Designing a nanobody against a Paenibacillus phage tail protein

This site on a phage tail protein from Paenibacillus poses a mixed chemical problem. Aromatic rings on its strands lie beside loops bearing charged side chains, so a binder must cover greasy surface while accommodating polar groups that would otherwise face water.

Target: MTEQPRHRLLVKHVTGRVLLDTGKTGESFTIHDGNGDTRLGEGEGSWKIRVTGVPTAVATEIIRLRDELNLFHFIEQPDAEPPVRKWWMYGKRRHPEIMENASAAELQITVDARAAYSNDAV

Starting nanobody: QVQLVESGGGLVQAGGSLRLSCAASRSFSYIDLIGWYRQAPGKQRELVADITSGGSTDYADSVKGRFTIARDNAKNTAYLQMNSLKPEDTAVYYCNALYFEDEPGRLWGQGTQVTVSS

This is the structural model for those sequences.
Amino acid sequence: MTEQPRHRLLVKHVTGRVLLDTGKTGESFTIHDGNGDTRLGEGEGSWKIRVTGVPTAVATEIIRLRDELNLFHFIEQPDAEPPVRKWWMYGKRRHPEIMENASAAELQITVDARAAYSNDAV
Amino acid sequence: QVQLVESGGGLVQAGGSLRLSCAASRSFSYIDLIGWYRQAPGKQRELVADITSGGSTDYADSVKGRFTIARDNAKNTAYLQMNSLKPEDTAVYYCNALYFEDEPGRLWGQGTQVTVSS
């Protein structure tokens, strides 16, 4: 039987240091394209990521490092082929735009591109 | 592991020229956008110039007409020719690239100092 896929958002510093991994710390997130559609594709456009439950210290660090981020979305389904589908979300000529809603423990991150990729790395 | 190796910085008099280079340890066929940002003391890092794999360029207004970016895909190297340098151009210049092999990502060089004296 196919298990329900698990979605992960990873926010990494360009050095590879992980600033946020929702698969480990349990924050909820959504990704919408520029039309507000949650159907996940790829390409240039407006991609909005909303993350809730982000600790204040983590949010502050992400905002401070915004021009040095790499953002990844994984869909994990161990019995599928491939077992992990991966996307890189990035600002092509602009760094991610980040807005904080501190009262909701929320970050809104806007990027202008989403690209599927595959590799052997985790 | 892709590395960006920067060179060409230094001290130059106002009105002078410098040429920065940024060499990648892997093929440029995996690098779309490559260019330079700069950061002066007390200021935010700003885009100086970049160039796509197709040759499309973008320049900061403050450097248009004075700086020229080019890429040599056969040599896996990008160049920033900086002419008519002004003291305001003094900054650490960072090579930056979008890399699409293995785990994709934005890559930064370690930076090279450019100092323009009057």

Residues are numbered sequentially along each chain, without an antibody numbering scheme. All structures and binding outcomes here come from computation, and none has been measured. Each trial mutates the best design so far, called the template, and is compared with it.

Q: Trial 1 changes R to F at position 106, in the binder's CDR3 loop. What happens?

A: Predicted binding is far weaker. R106 hydrogen-bonds to the backbone of target G91 and K92, rests against target H95, and bonds through its own backbone to target N70. The variant has no reliable pose, perhaps because a phenylalanine side chain cannot donate hydrogen bonds. The template is unchanged.

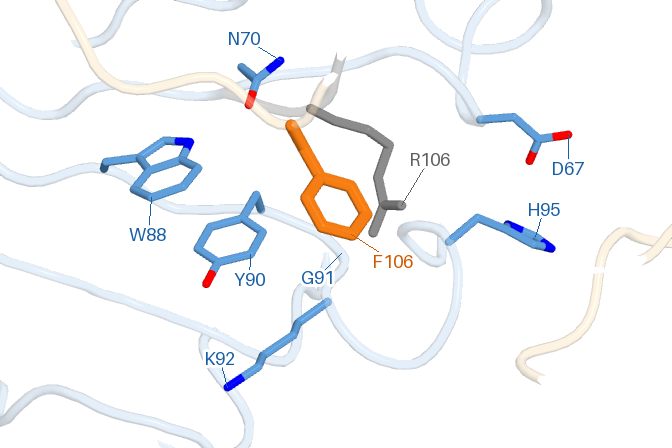
R to F at position 106, with the old side chain gray, the new one orange, and target residues including G91, K92 and H95 blue. In every panel, a dashed line is a polar contact in that particular model; the discussion ignores those that don't recur across predictions.

Q: Trial 2 combines S to I at position 29 in CDR1 with D to N at position 58 in CDR2. How does it fare?

A: It is predicted to improve binding and becomes the template. Position 29 has no lasting target contact in either form, while position 58 lies against target R93 with or without its negative charge. Binder L47 now meets R93 too, and binder Y37 and W108 stop packing against target H95. These contacts do not clearly explain the gain, and neither mutation can take sole credit.

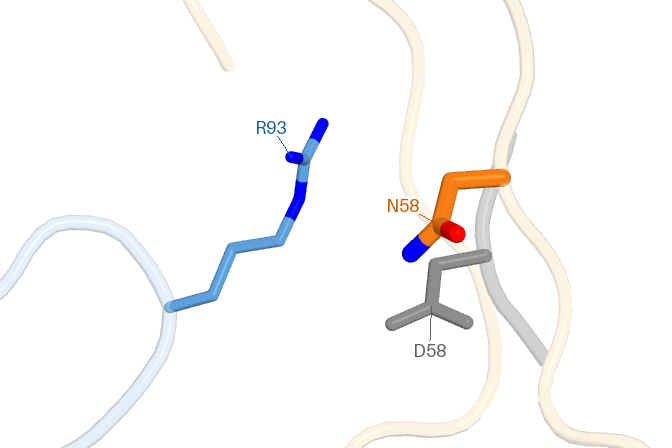
D to N at position 58, beside target R93.

Q: What follows in trial 3 from F to Y at position 100 and P to I at position 104, both in CDR3?

A: A large predicted loss, so neither is kept. F100 touches target W88, and P104 nestles against target F72, W88 and Y117. The variant cannot be placed with confidence. An added hydroxyl or the loss of proline's rigidity may spoil the fit to this aromatic patch.

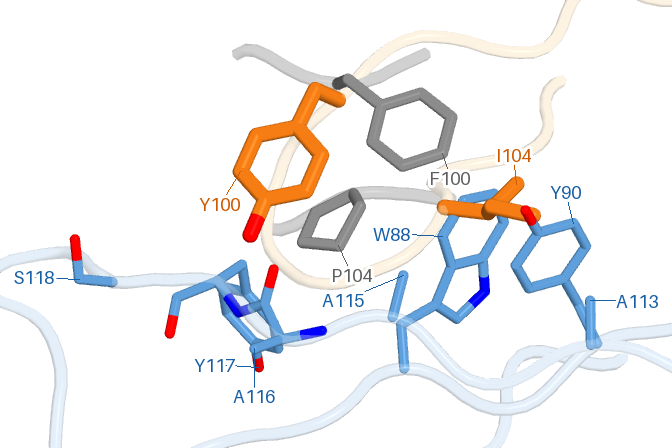
F to Y at position 100 and P to I at position 104, overlaid on the template's pose near target W88, Y90 and Y117.

Q: Trial 4 makes T to S at position 52 in CDR2, N to Y at position 58 and R to Y at position 106. What is the effect?

A: The set is expected to help and forms the new template. Position 52 still has no steady partner, and position 58 stays against target R93. Y106 gives up arginine's bond to target K92, keeps those to N70 and G91, and adds packing against target W88, H95 and P96. Binder W108 regains target H95, while binder Y37 loses a bond to the target R93 backbone. Tyrosine may suit position 106 by pairing a ring with a hydrogen-bond donor, though this trial does not isolate it.

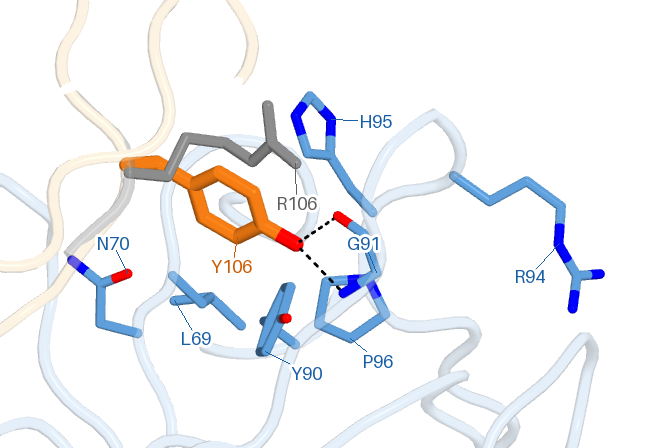
R to Y at position 106, among target N70, G91, H95 and P96.

Q: Trial 5 brings L to I at position 33 in CDR1, plus L to V at position 98 and D to E at position 102 in CDR3. What results?

A: Predicted binding is much weaker, and the template stands. I33 keeps leucine's contact with target K92 but loses R93. L98 spans target W88, Y90 and K92, whereas the shorter valine reaches only W88. The hydrogen bond from D102 to target N119 gives way to a glancing contact. Any of these losses could contribute.

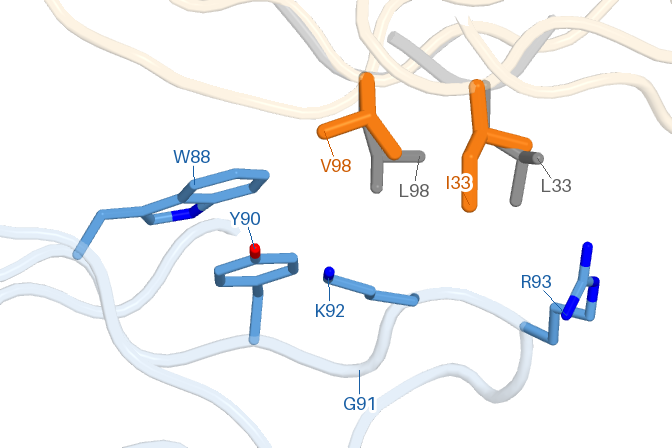
L to V at position 98 and L to I at position 33, with target W88, Y90, K92 and R93.

Q: How does trial 6 turn out, with Y to R at position 58 and G to I at position 105 in CDR3?

A: The pair is expected to hurt badly and is dropped. Y58 leans on target R93, and G105 only grazes target N70 and W88. No dependable pose emerges. Repulsion between arginines, or a branched residue straining CDR3, could be responsible.

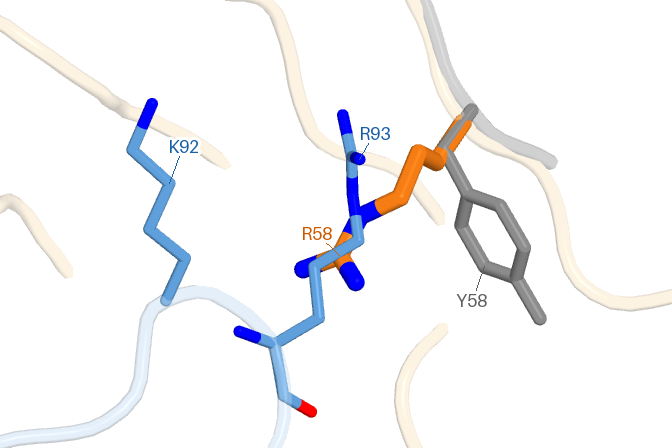
Y to R at position 58, overlaid on the template's pose beside target K92 and R93.

Q: Trial 7 changes F to L at position 100. What does that do?

A: It is predicted to impair binding severely, so F100 stays. Phenylalanine covers target W88 and Y90, while leucine meets only W88. Binder D102 gains a backbone hydrogen bond to target N119, but that apparently cannot replace a broad ring lying against other rings.

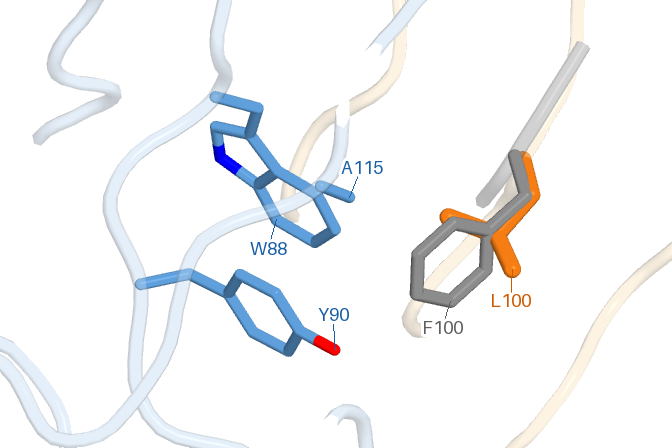
F to L at position 100, near target W88, Y90 and A115.

Q: Trial 8 joins L to D at position 33, Y to D at position 58 and Y to R at position 106. What is the outcome?

A: A large predicted loss, leaving the template as it is. The mutations replace side chains that pack against target K92, R93, W88, H95 and P96, and the variant has no trustworthy pose. D58 and R106 both occur in the starting design, so suspicion falls on D33, whose charge may be costly to bury even near basic residues.

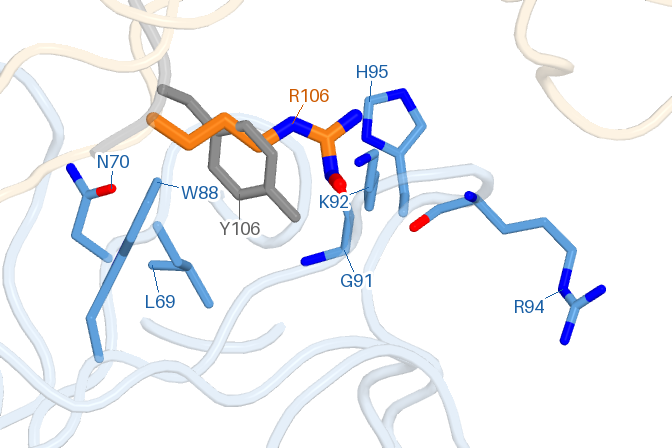
Y to R at position 106, with target N70, W88, G91 and H95.

Q: What comes of G to P at position 105 in trial 9?

A: Predicted binding falls sharply, and the mutation is discarded. Glycine only brushes target N70 and W88, so lost contacts hardly explain why the pose becomes uncertain. Proline may restrict the backbone in a way that misplaces its CDR3 neighbors.

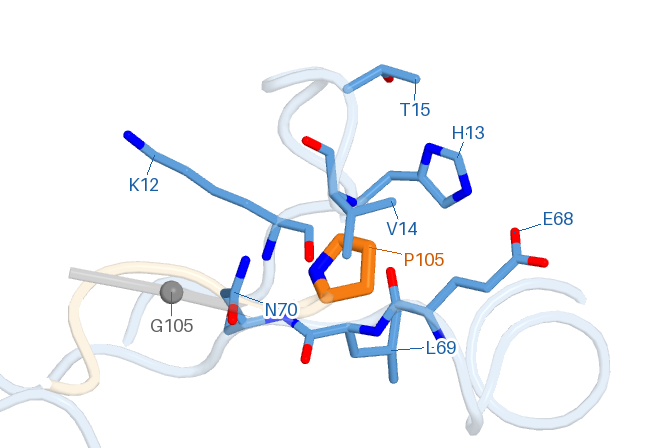
G to P at position 105, overlaid on the template's pose near target V14, L69 and N70.

Q: Trial 10 pairs D to S at position 102 with Y to W at position 106. How does it compare?

A: It is expected to hurt greatly and is not kept. In the template, D102 hydrogen-bonds to target N119 and Y106 to the target G91 backbone. The variant finds no convincing placement. Serine may be too short or tryptophan too bulky, and this trial cannot separate them.

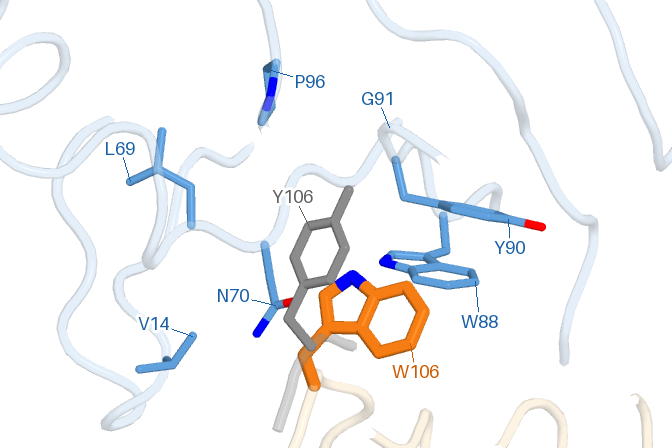
Y to W at position 106, among target N70, W88, G91 and P96.

Q: Trial 11 makes L to V at position 33, Y to D at position 58 and Y to Q at position 106. What happens?

A: Predicted binding is far weaker, so the template holds. The pose shifts, positions 33 and 58 disengage, and binder L47 and D50 lose target R93, including the D50 salt bridge. Q106 keeps the backbone bond to target N70 and meets Y90, but lacks tyrosine's other contacts. New contacts with target V14, Y117 and N119 seemingly cannot compensate.

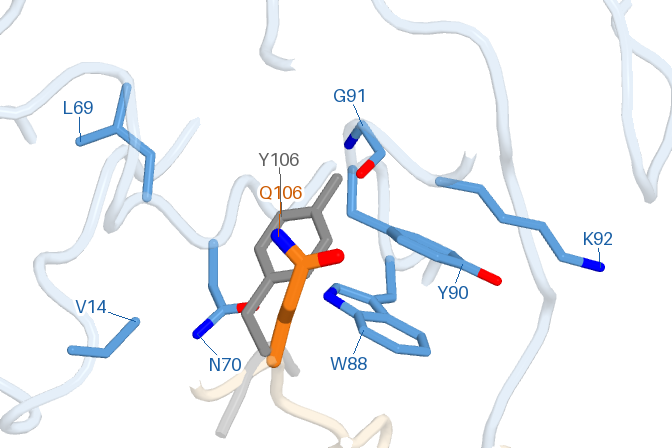
Y to Q at position 106, near target N70, Y90 and G91.

Q: What is the effect in trial 12 of Y to W at position 99 and Y to L at position 106, both in CDR3?

A: A predicted loss, and neither is carried forward. Either ring at position 99 merely skims target W88. L106 retains the backbone bond to target N70 and touches V14, but loses the G91 bond and the packing against W88, H95 and P96. Binder W108 also leaves H95. The contacts point toward position 106 as the likelier cause.

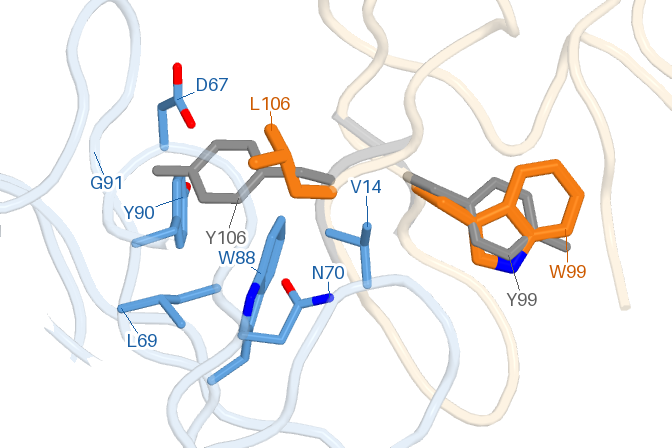
Y to L at position 106 and Y to W at position 99, with target V14, N70 and W88.

Q: Trial 13 changes Y to W at position 106 on its own. What results?

A: It is predicted to impair binding heavily, so Y106 remains. Again no reliable pose appears, showing that this mutation suffices for a loss like that of trial 10. Tryptophan can donate a hydrogen bond, but its larger ring probably cannot present it to target G91 as tyrosine does.

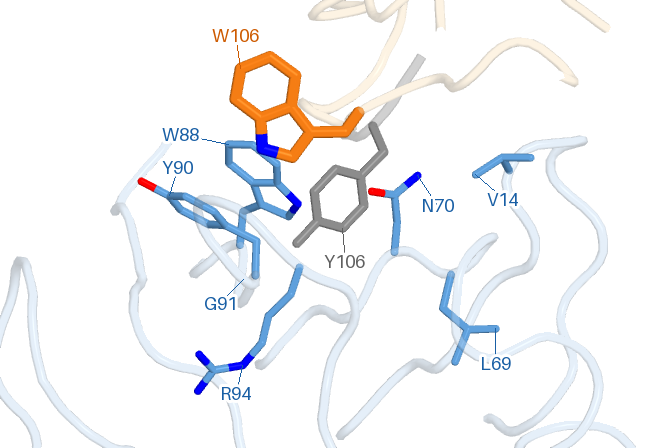
Y to W at position 106, beside target W88, Y90 and G91.

Q: How does trial 14 fare, with L to I at position 33 and P to K at position 104?

A: It brings a large predicted loss and is set aside. L33 lies along target K92 and R93, and P104 sits against the target's aromatic patch, but the variant's placement is unresolved. A flexible, charged lysine may suit those rings poorly, although I33 could share the blame.

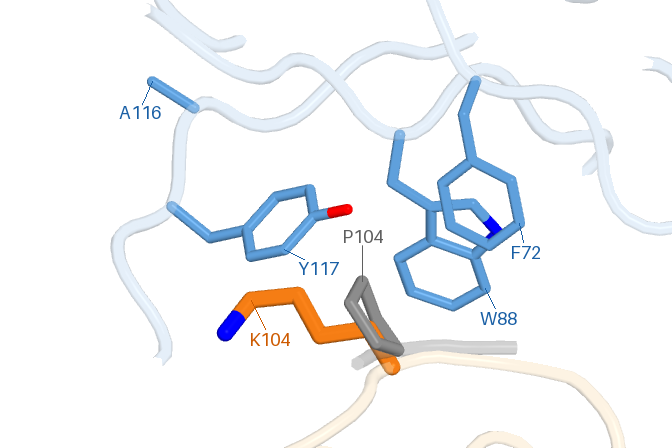
P to K at position 104, near target F72, W88 and Y117.

Q: Trial 15 changes Y to N at position 58. What does that do?

A: Predicted binding is about the same, and the template keeps Y58. Both side chains rest against target R93, so a ring seems unnecessary here. This suggests that the gain in trial 4 owes more to Y106, though S52 is not tested alone.

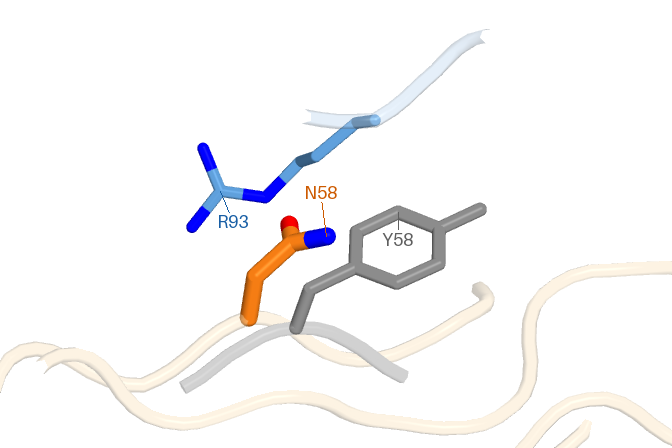
Y to N at position 58, beside target R93.

Q: What follows from G to R at position 105 in trial 16?

A: Predicted binding is stronger, and the variant becomes the template. Like glycine, arginine only grazes target N70 and W88. Elsewhere, binder Y37 gains hydrogen bonds to the target R93 backbone and H95, binder N96 bonds to H95, and binder P104 loses target F72. The benefit appears indirect, perhaps from a small resettling of CDR3.

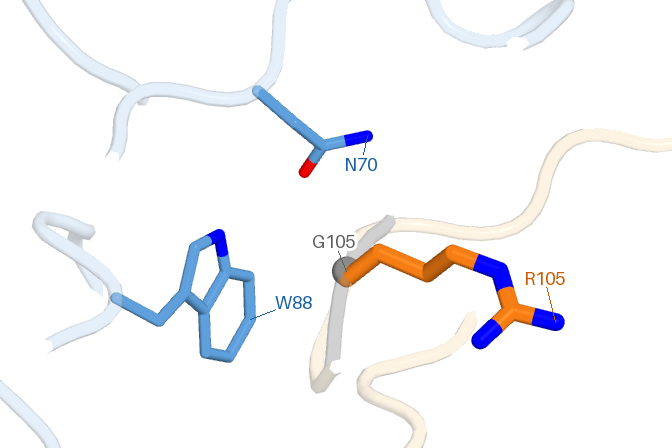
G to R at position 105, with target N70 and W88.

The best design overall comes from trial 16. It carries I29, S52, Y58, R105 and Y106, and its predicted binding is far stronger than at the start, with a confidently modelled interface.

Final nanobody: QVQLVESGGGLVQAGGSLRLSCAASRSFIYIDLIGWYRQAPGKQRELVADISSGGSTYYADSVKGRFTIARDNAKNTAYLQMNSLKPEDTAVYYCNALYFEDEPRYLWGQGTQVTVSS

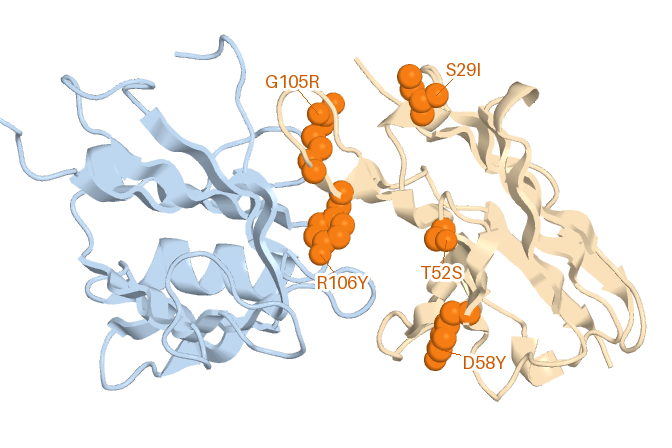
The final complex, with the target pale blue, the binder pale orange, and side chains that differ from the start as orange spheres.

The predictions favor a binder that covers the target's aromatic patch around W88, Y90 and Y117 with a full-length leucine at 98, an aromatic ring at 100 and a compact proline at 104. At position 106 they favor tyrosine, which combines ring packing with a hydrogen bond to the target G91 backbone.

Around this core, binder D32, D50, E103 and R45 pair with the opposite charges of target K92, R93, K12 and E68, respectively. Binder L33 and L47 give target R93 nonpolar cover, binder Y37, N96 and W108 surround target H95, and binder D102 bonds to target N119. Position 58 accepts tyrosine or asparagine, and arginine is favored at 105.

The predictions disfavor leucine at 100, proline at 105, and phenylalanine or tryptophan at 106. Replacing L33, L98, D102 or P104 also looks risky, though that evidence comes only from combined mutations.